Scientist: The target is a bacterial rhodanese domain-containing protein: MAIKSPQTLVTEALNVVKTITPEEAMKLDKENKCNLIDIRDEVELQKLGTIENSFHIPRGLLEFSIHPESAYVQNNQFDLNKEIILFCAAGGRSALAAKTLKEMGFDNVSHIEGGFGLMKQKGFKIKT
The starting design is a 92-residue minibinder: MPLTVEEKDREGREMLAESRRLLRRYGRYMLEEEMYIPDAIWFAELYLNKARRSRGEERERNVKRFYDFALSALSSLRRFLRELRRRLRRAQ
How does it sit?

Colleague: All structures and binding effects here are computational predictions, with no experimental measurements behind them. The binder uses its second and third helices. On helix 2, Glu33 forms a salt bridge with target Lys47, Tyr36 rests on target Leu48 and Ala89, Trp42 covers target Gln7 and Val10, and Phe43 lies against target Val10 and the Ala90–Gly92 loop. On helix 3, Arg65 pairs with target Glu113, Asp68 pairs with target Lys122, and Phe69 covers target Glu113, Gly114 and Leu118. This design is our reference until a variant beats it.

Scientist: What do Y47F, D68H and S72N do?

Colleague: They are predicted to weaken binding greatly, and the variant has no reliable placement. Binder Tyr47 only grazes target Glu113, but Asp68 and Ser72 both make backbone hydrogen bonds with target Gln121. Histidine also removes the negative charge facing target Lys122, a plausible cost.

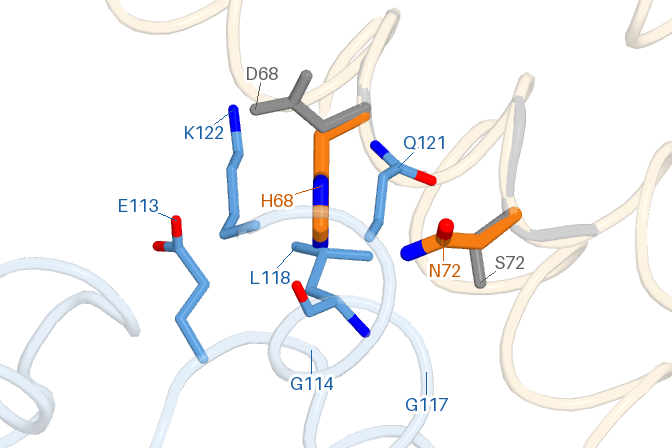
D68H and S72N laid onto the earlier pose near target Leu118, Gln121 and Lys122, with old side chains gray, new ones orange and target residues blue. Throughout, dashed lines are the polar contacts of just the one model drawn; the text counts only contacts that most of the models share.

Scientist: And E33L, Y36R and D39E?

Colleague: The modelled interface deteriorates sharply, leaving the pose uncertain. Leucine cannot keep binder Glu33's salt bridge to target Lys47, and Arg36 brings a charge to where tyrosine meets nonpolar target Leu48 and Ala89. Either might hurt. Binder Asp39 has only a marginal contact to lose.

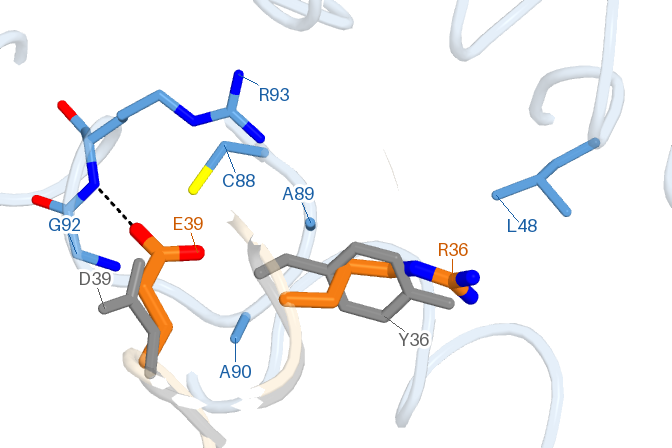
Y36R and D39E near target Leu48, Ala89, Ala90 and Arg93.

Scientist: How about E33T, Y36I and W42F?

Colleague: That variant is far inferior by the score, with no dependable pose. The acid at binder position 33 disappears again, and phenylalanine offers target Gln7 and Val10 less surface than tryptophan does. The edits' effects cannot be separated.

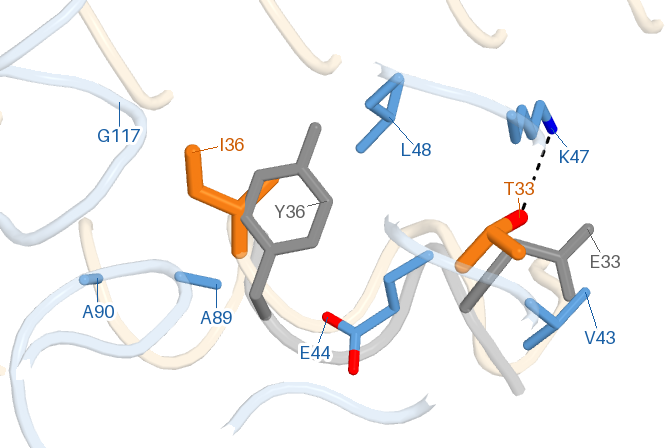
E33T and Y36I near target Val43, Lys47, Leu48 and Ala89.

Scientist: What happens with E33D and Y36P?

Colleague: The pair outperforms the reference in silico and replaces it. Binder Asp33 keeps the salt bridge to target Lys47 and the contact with Val43, but no longer touches the target's Glu44, perhaps easing repulsion between acids. Binder Pro36 keeps target Ala89 and lets go of Leu48, so a large ring seems unnecessary there.

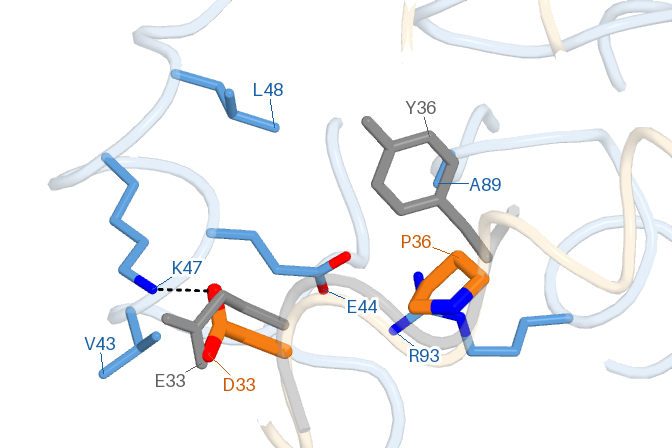
E33D and Y36P near target Val43, Glu44, Lys47, Leu48 and Ala89.

Scientist: From there, what about R65G, S72T and R79K?

Colleague: The modelled interaction gets much weaker, and the binder's position is unresolved. Glycine removes binder Arg65's salt bridge to target Glu113 and may loosen the helix. Thr72 adds a branched side chain near target Gln121, while Lys79 keeps a positive charge near target Lys120.

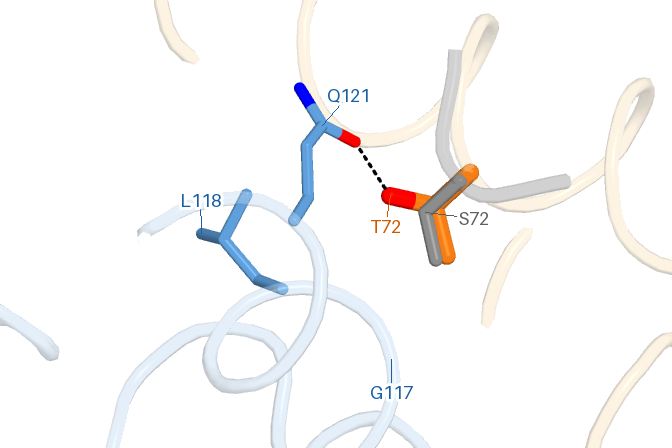
S72T beside target Gly117, Leu118 and Gln121.

Scientist: And E34L, R65M and F69L?

Colleague: They underperform badly in silico. Binder Leu34 gives up a salt bridge to target Lys47. Met65 touches target Glu113 and Leu118 but cannot pair charges, and Leu69 only skims the patch that phenylalanine covers. Binder Tyr47 gains a hydrogen bond to target Glu113, which apparently does not compensate.

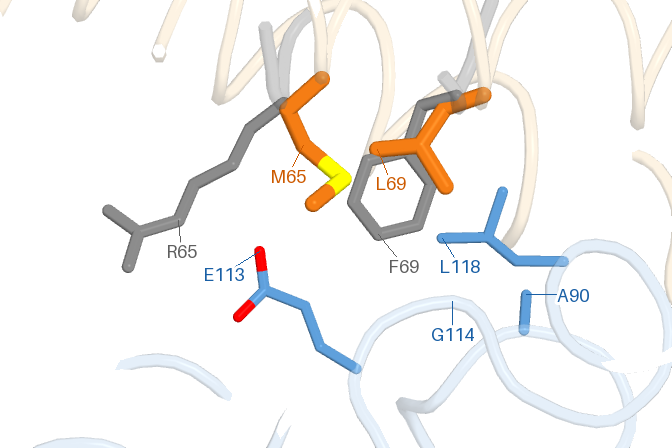
F69L and R65M near target Glu113, Gly114 and Leu118.

Scientist: What comes of P36D, D68E and R87W?

Colleague: Predicted binding weakens markedly. Binder Glu68 keeps the aspartate's contacts, Asp36 only brushes target Leu48 and Ala89, and Trp87 finds no lasting partner. Elsewhere, contacts shift: binder Trp42 trades target Val10 for Pro6, Phe69 trades target Glu113 for Ala90, and Leu71 leaves target Gln121. The longer acid might nudge the binder, but the contacts don't clearly explain so large a drop.

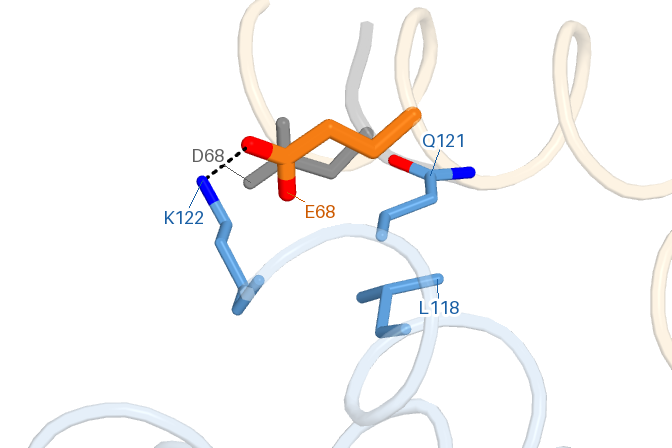
D68E beside target Leu118, Gln121 and Lys122.

Scientist: How do P36L, F43Y and R87A fare?

Colleague: The modelled interface deteriorates severely, with no trustworthy pose. Binder Phe43 lies against the target's Ala90–Gly92 loop, where an added hydroxyl may lack room or a partner. Leu36 also adds bulk at target Ala89. Removing binder Arg87's charge near target Lys47 brings no rescue.

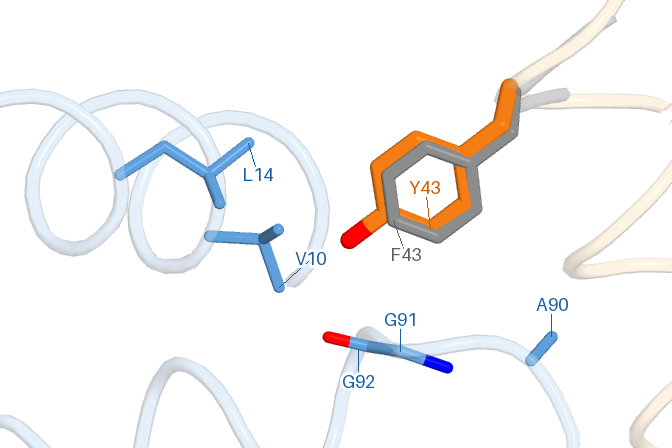
F43Y laid onto the earlier pose near target Val10, Leu14 and Ala90–Gly92.

Scientist: What about S72K with R79L?

Colleague: Together they are much inferior by the score, and no clear pose emerges. Binder Ser72 hydrogen-bonds with target Gln121, and lysine may bring an unpartnered charge into that largely uncharged spot. Leu79 removes a like charge near target Lys120, yet the pair still loses.

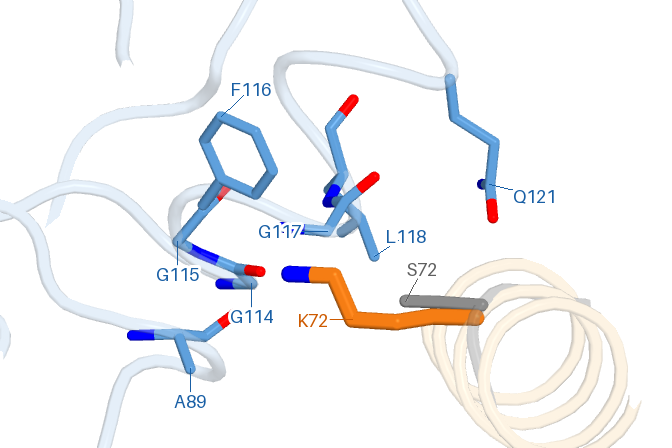
S72K laid onto the earlier pose near target Ala89, Gly117, Leu118 and Gln121.

Scientist: And R20Q, D39T and R79F?

Colleague: These are predicted to strengthen binding, and the variant becomes the reference. Binder Thr39 settles onto target Ala90, which aspartate only grazes; its methyl group plausibly suits that nonpolar neighbour. Phe79 keeps arginine's contact with target Leu48 without placing a positive charge near target Lys120. Binder Phe43 also reaches target Leu14, while position 20 has no stable contact before or after. No edit can claim the gain alone.

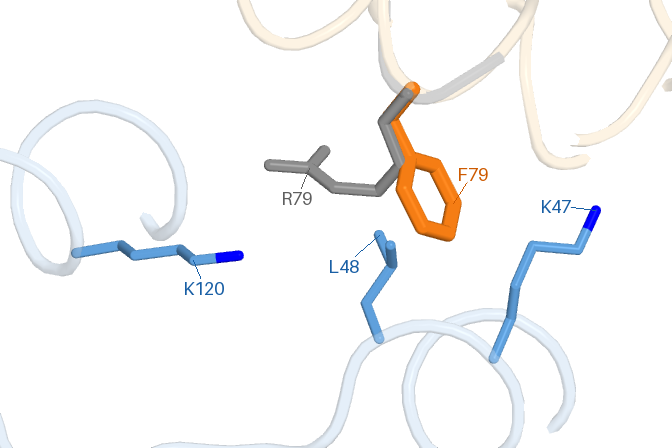
R79F near target Lys47, Leu48 and Lys120.

Scientist: What do F43I, R65S and F79I do?

Colleague: The modelled interaction becomes far weaker, without a credible pose. Isoleucines replace the binder's flat rings against target Leu14 and Gly91 on one side and Leu48 on the other. Ser65 also forfeits the salt bridge to target Glu113.

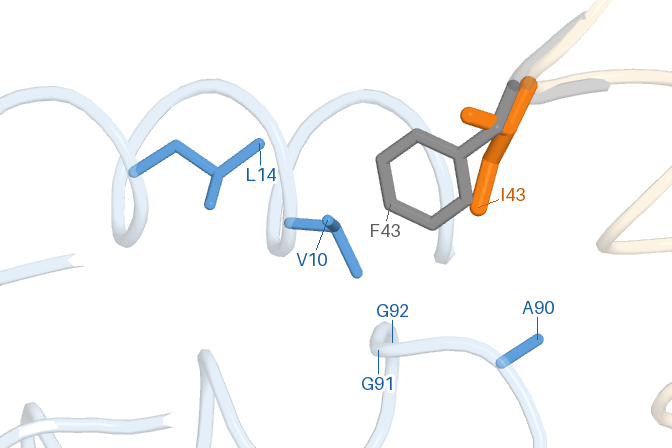
F43I laid onto the earlier pose near target Val10, Leu14 and Ala90–Gly92.

Scientist: How about L31W, E34W and W42F?

Colleague: This variant underperforms heavily in silico, and its placement is uncertain. Binder Leu31 merely brushes target Lys47, but Glu34 forms a salt bridge with it that tryptophan cannot. The ring at binder position 42 also shrinks again, possibly covering target Gln7 and Val10 less well.

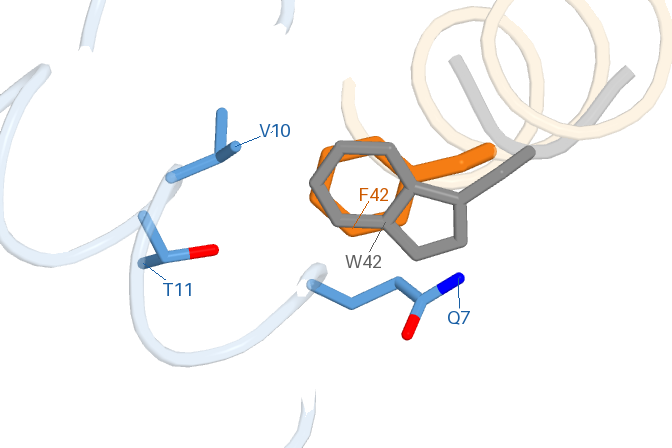
W42F beside target Gln7, Val10 and Thr11.

Scientist: What happens with E32L, P36D and S72Y?

Colleague: The modelled interface improves, making this the reference. Binder Tyr72 keeps serine's backbone hydrogen bond with target Gln121, lies on target Ala90, Gly117 and Leu118, and hydrogen-bonds to the backbone of target Ala89. That suggests it fills space serine leaves empty, though the edit isn't tested alone. Binder Asp36 stays on target Ala89, so P36D is tolerable in this setting, and position 32 has no lasting contact either way. The gain comes despite binder Asp33, Phe43 and Phe79 losing target Val43, Leu14 and Leu48, respectively.

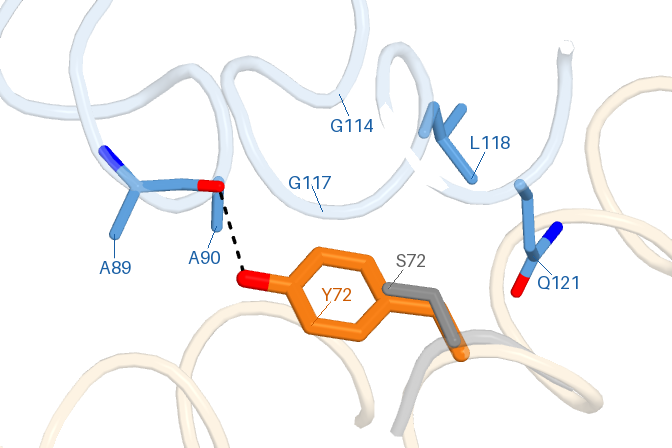
S72Y among target Ala89, Ala90, Gly117, Leu118 and Gln121.

Scientist: And E34Q, F43I and Y72H?

Colleague: They are predicted to weaken binding substantially, with the pose left in doubt. Binder Gln34 lacks the charge for target Lys47, and Ile43 removes the ring from target Gly91 and Gly92. His72 is shorter than tyrosine and probably cannot reach the backbone of target Ala89.

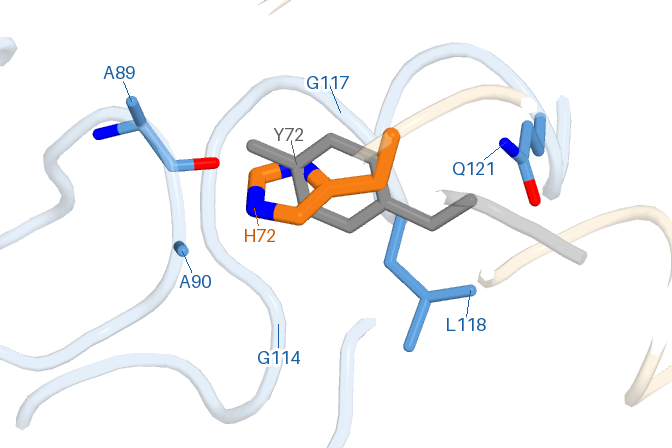
Y72H near target Ala89, Ala90, Gly117 and Leu118.

Scientist: What about Y47Q, R65N and D68W?

Colleague: By the score they are greatly inferior, and the binder finds no convincing position. Tyr47 has little contact to lose, but the other edits remove the binder's charges opposite target Glu113 and Lys122. Tryptophan may also crowd target Leu118 and Gln121.

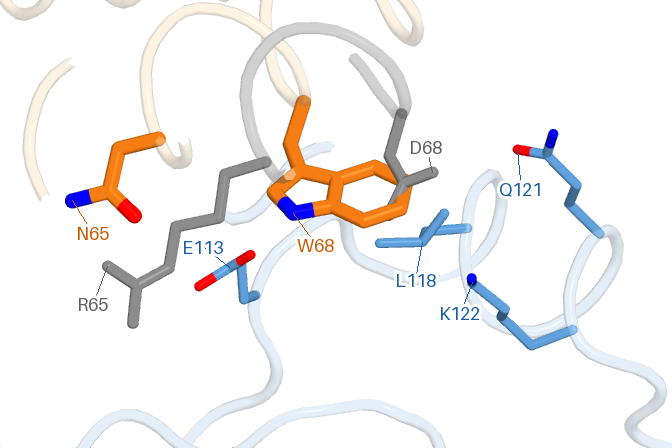
D68W and R65N near target Glu113, Leu118, Gln121 and Lys122.

Scientist: How do W42R, Y47L and R65E fare?

Colleague: The modelled interaction weakens drastically, with no reliable pose. Binder Glu65 would face target Glu113 with a like charge, and Arg42 replaces the broad ring on target Gln7 and Val10 with a flexible, charged chain. Leu47 gives up only a glancing contact.

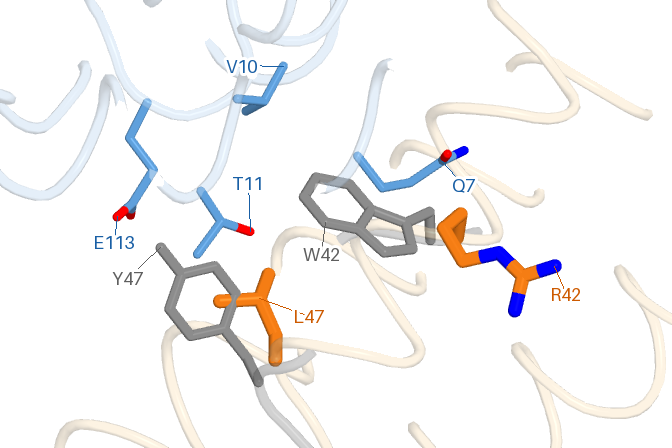
W42R and Y47L laid onto the earlier pose near target Gln7, Val10 and Glu113.

Scientist: And F43V with F69M?

Colleague: The pair strongly underperforms in silico, and the pose is unclear. Both binder phenylalanines cover target glycines: Gly91 and Gly92 for Phe43, Gly114 for Phe69. Glycine leaves the backbone exposed, and a flat ring may fit that surface better than valine or methionine.

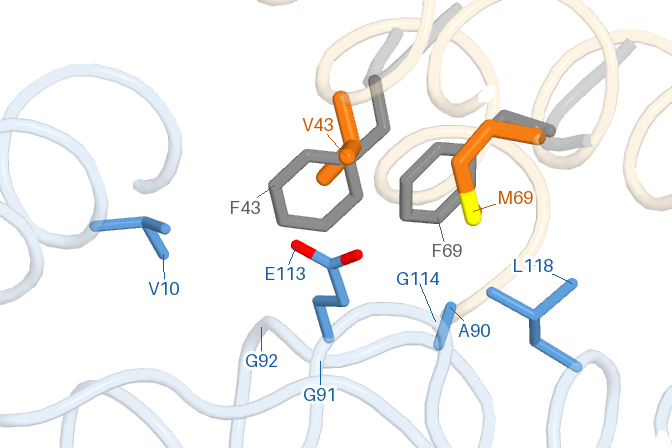
F69M and F43V near target Gly91, Gly92, Gly114 and Leu118.

Scientist: What comes of D36A, F43H and L71Y?

Colleague: The modelled interface deteriorates a great deal. Binder Ala36 still touches target Ala89, and Tyr71 still touches target Gln121. His43, however, only skims the target's Ala90–Gly92 loop, making this smaller, more polar ring the likeliest cause.

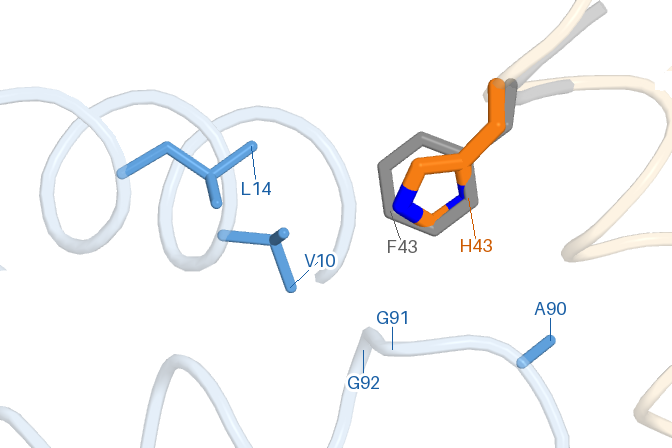
F43H near target Ala90, Gly91 and Gly92.

Scientist: Which design comes out best overall?

Colleague: The one reached through E32L, P36D and S72Y: MPLTVEEKDREGREMLAESQRLLRRYGRYMLLDEMDIPTAIWFAELYLNKARRSRGEERERNVKRFYDFALYALSSLRFFLRELRRRLRRAQ
Relative to the start, it carries R20Q, E32L, E33D, Y36D, D39T, S72Y and R79F. It is far superior by the score, and its interface is predicted with confidence.

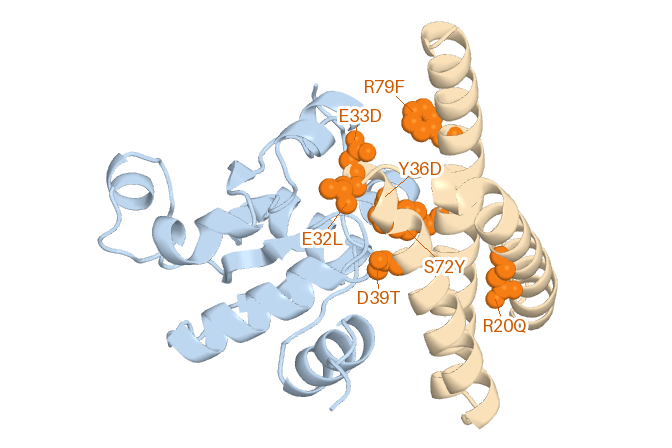
The whole final complex, with the target pale blue, the binder pale orange and side chains that differ from the start as orange spheres.

Scientist: So what does this target want from a binder?

Colleague: The predictions favor aromatic rings on its shallow, mostly glycine-rich surfaces: binder Phe43 on target Gly91 and Gly92, Phe69 on target Gly114 and Leu118, and Trp42 on target Gln7 and Val10. They also favor binder Tyr72, which both covers target Ala90, Gly117 and Leu118 and reaches the Ala89 backbone. Compact side chains at binder positions 36 and 39 suit target Ala89 and Ala90.

Around that core, they favor complementary charges: binder Asp33 and Glu34 for target Lys47, Arg65 for target Glu113, and Asp68 for target Lys122. In the final model, binder Lys64 also pairs with target Glu23.

They argue against removing or reversing the charges at binder positions 33, 34, 65 and 68, and against replacing Trp42, Phe43 or Phe69. Even tyrosine at 43 and glutamate at 68 appear only in much poorer variants. Since every variant combines edits, these preferences remain inferences about each position.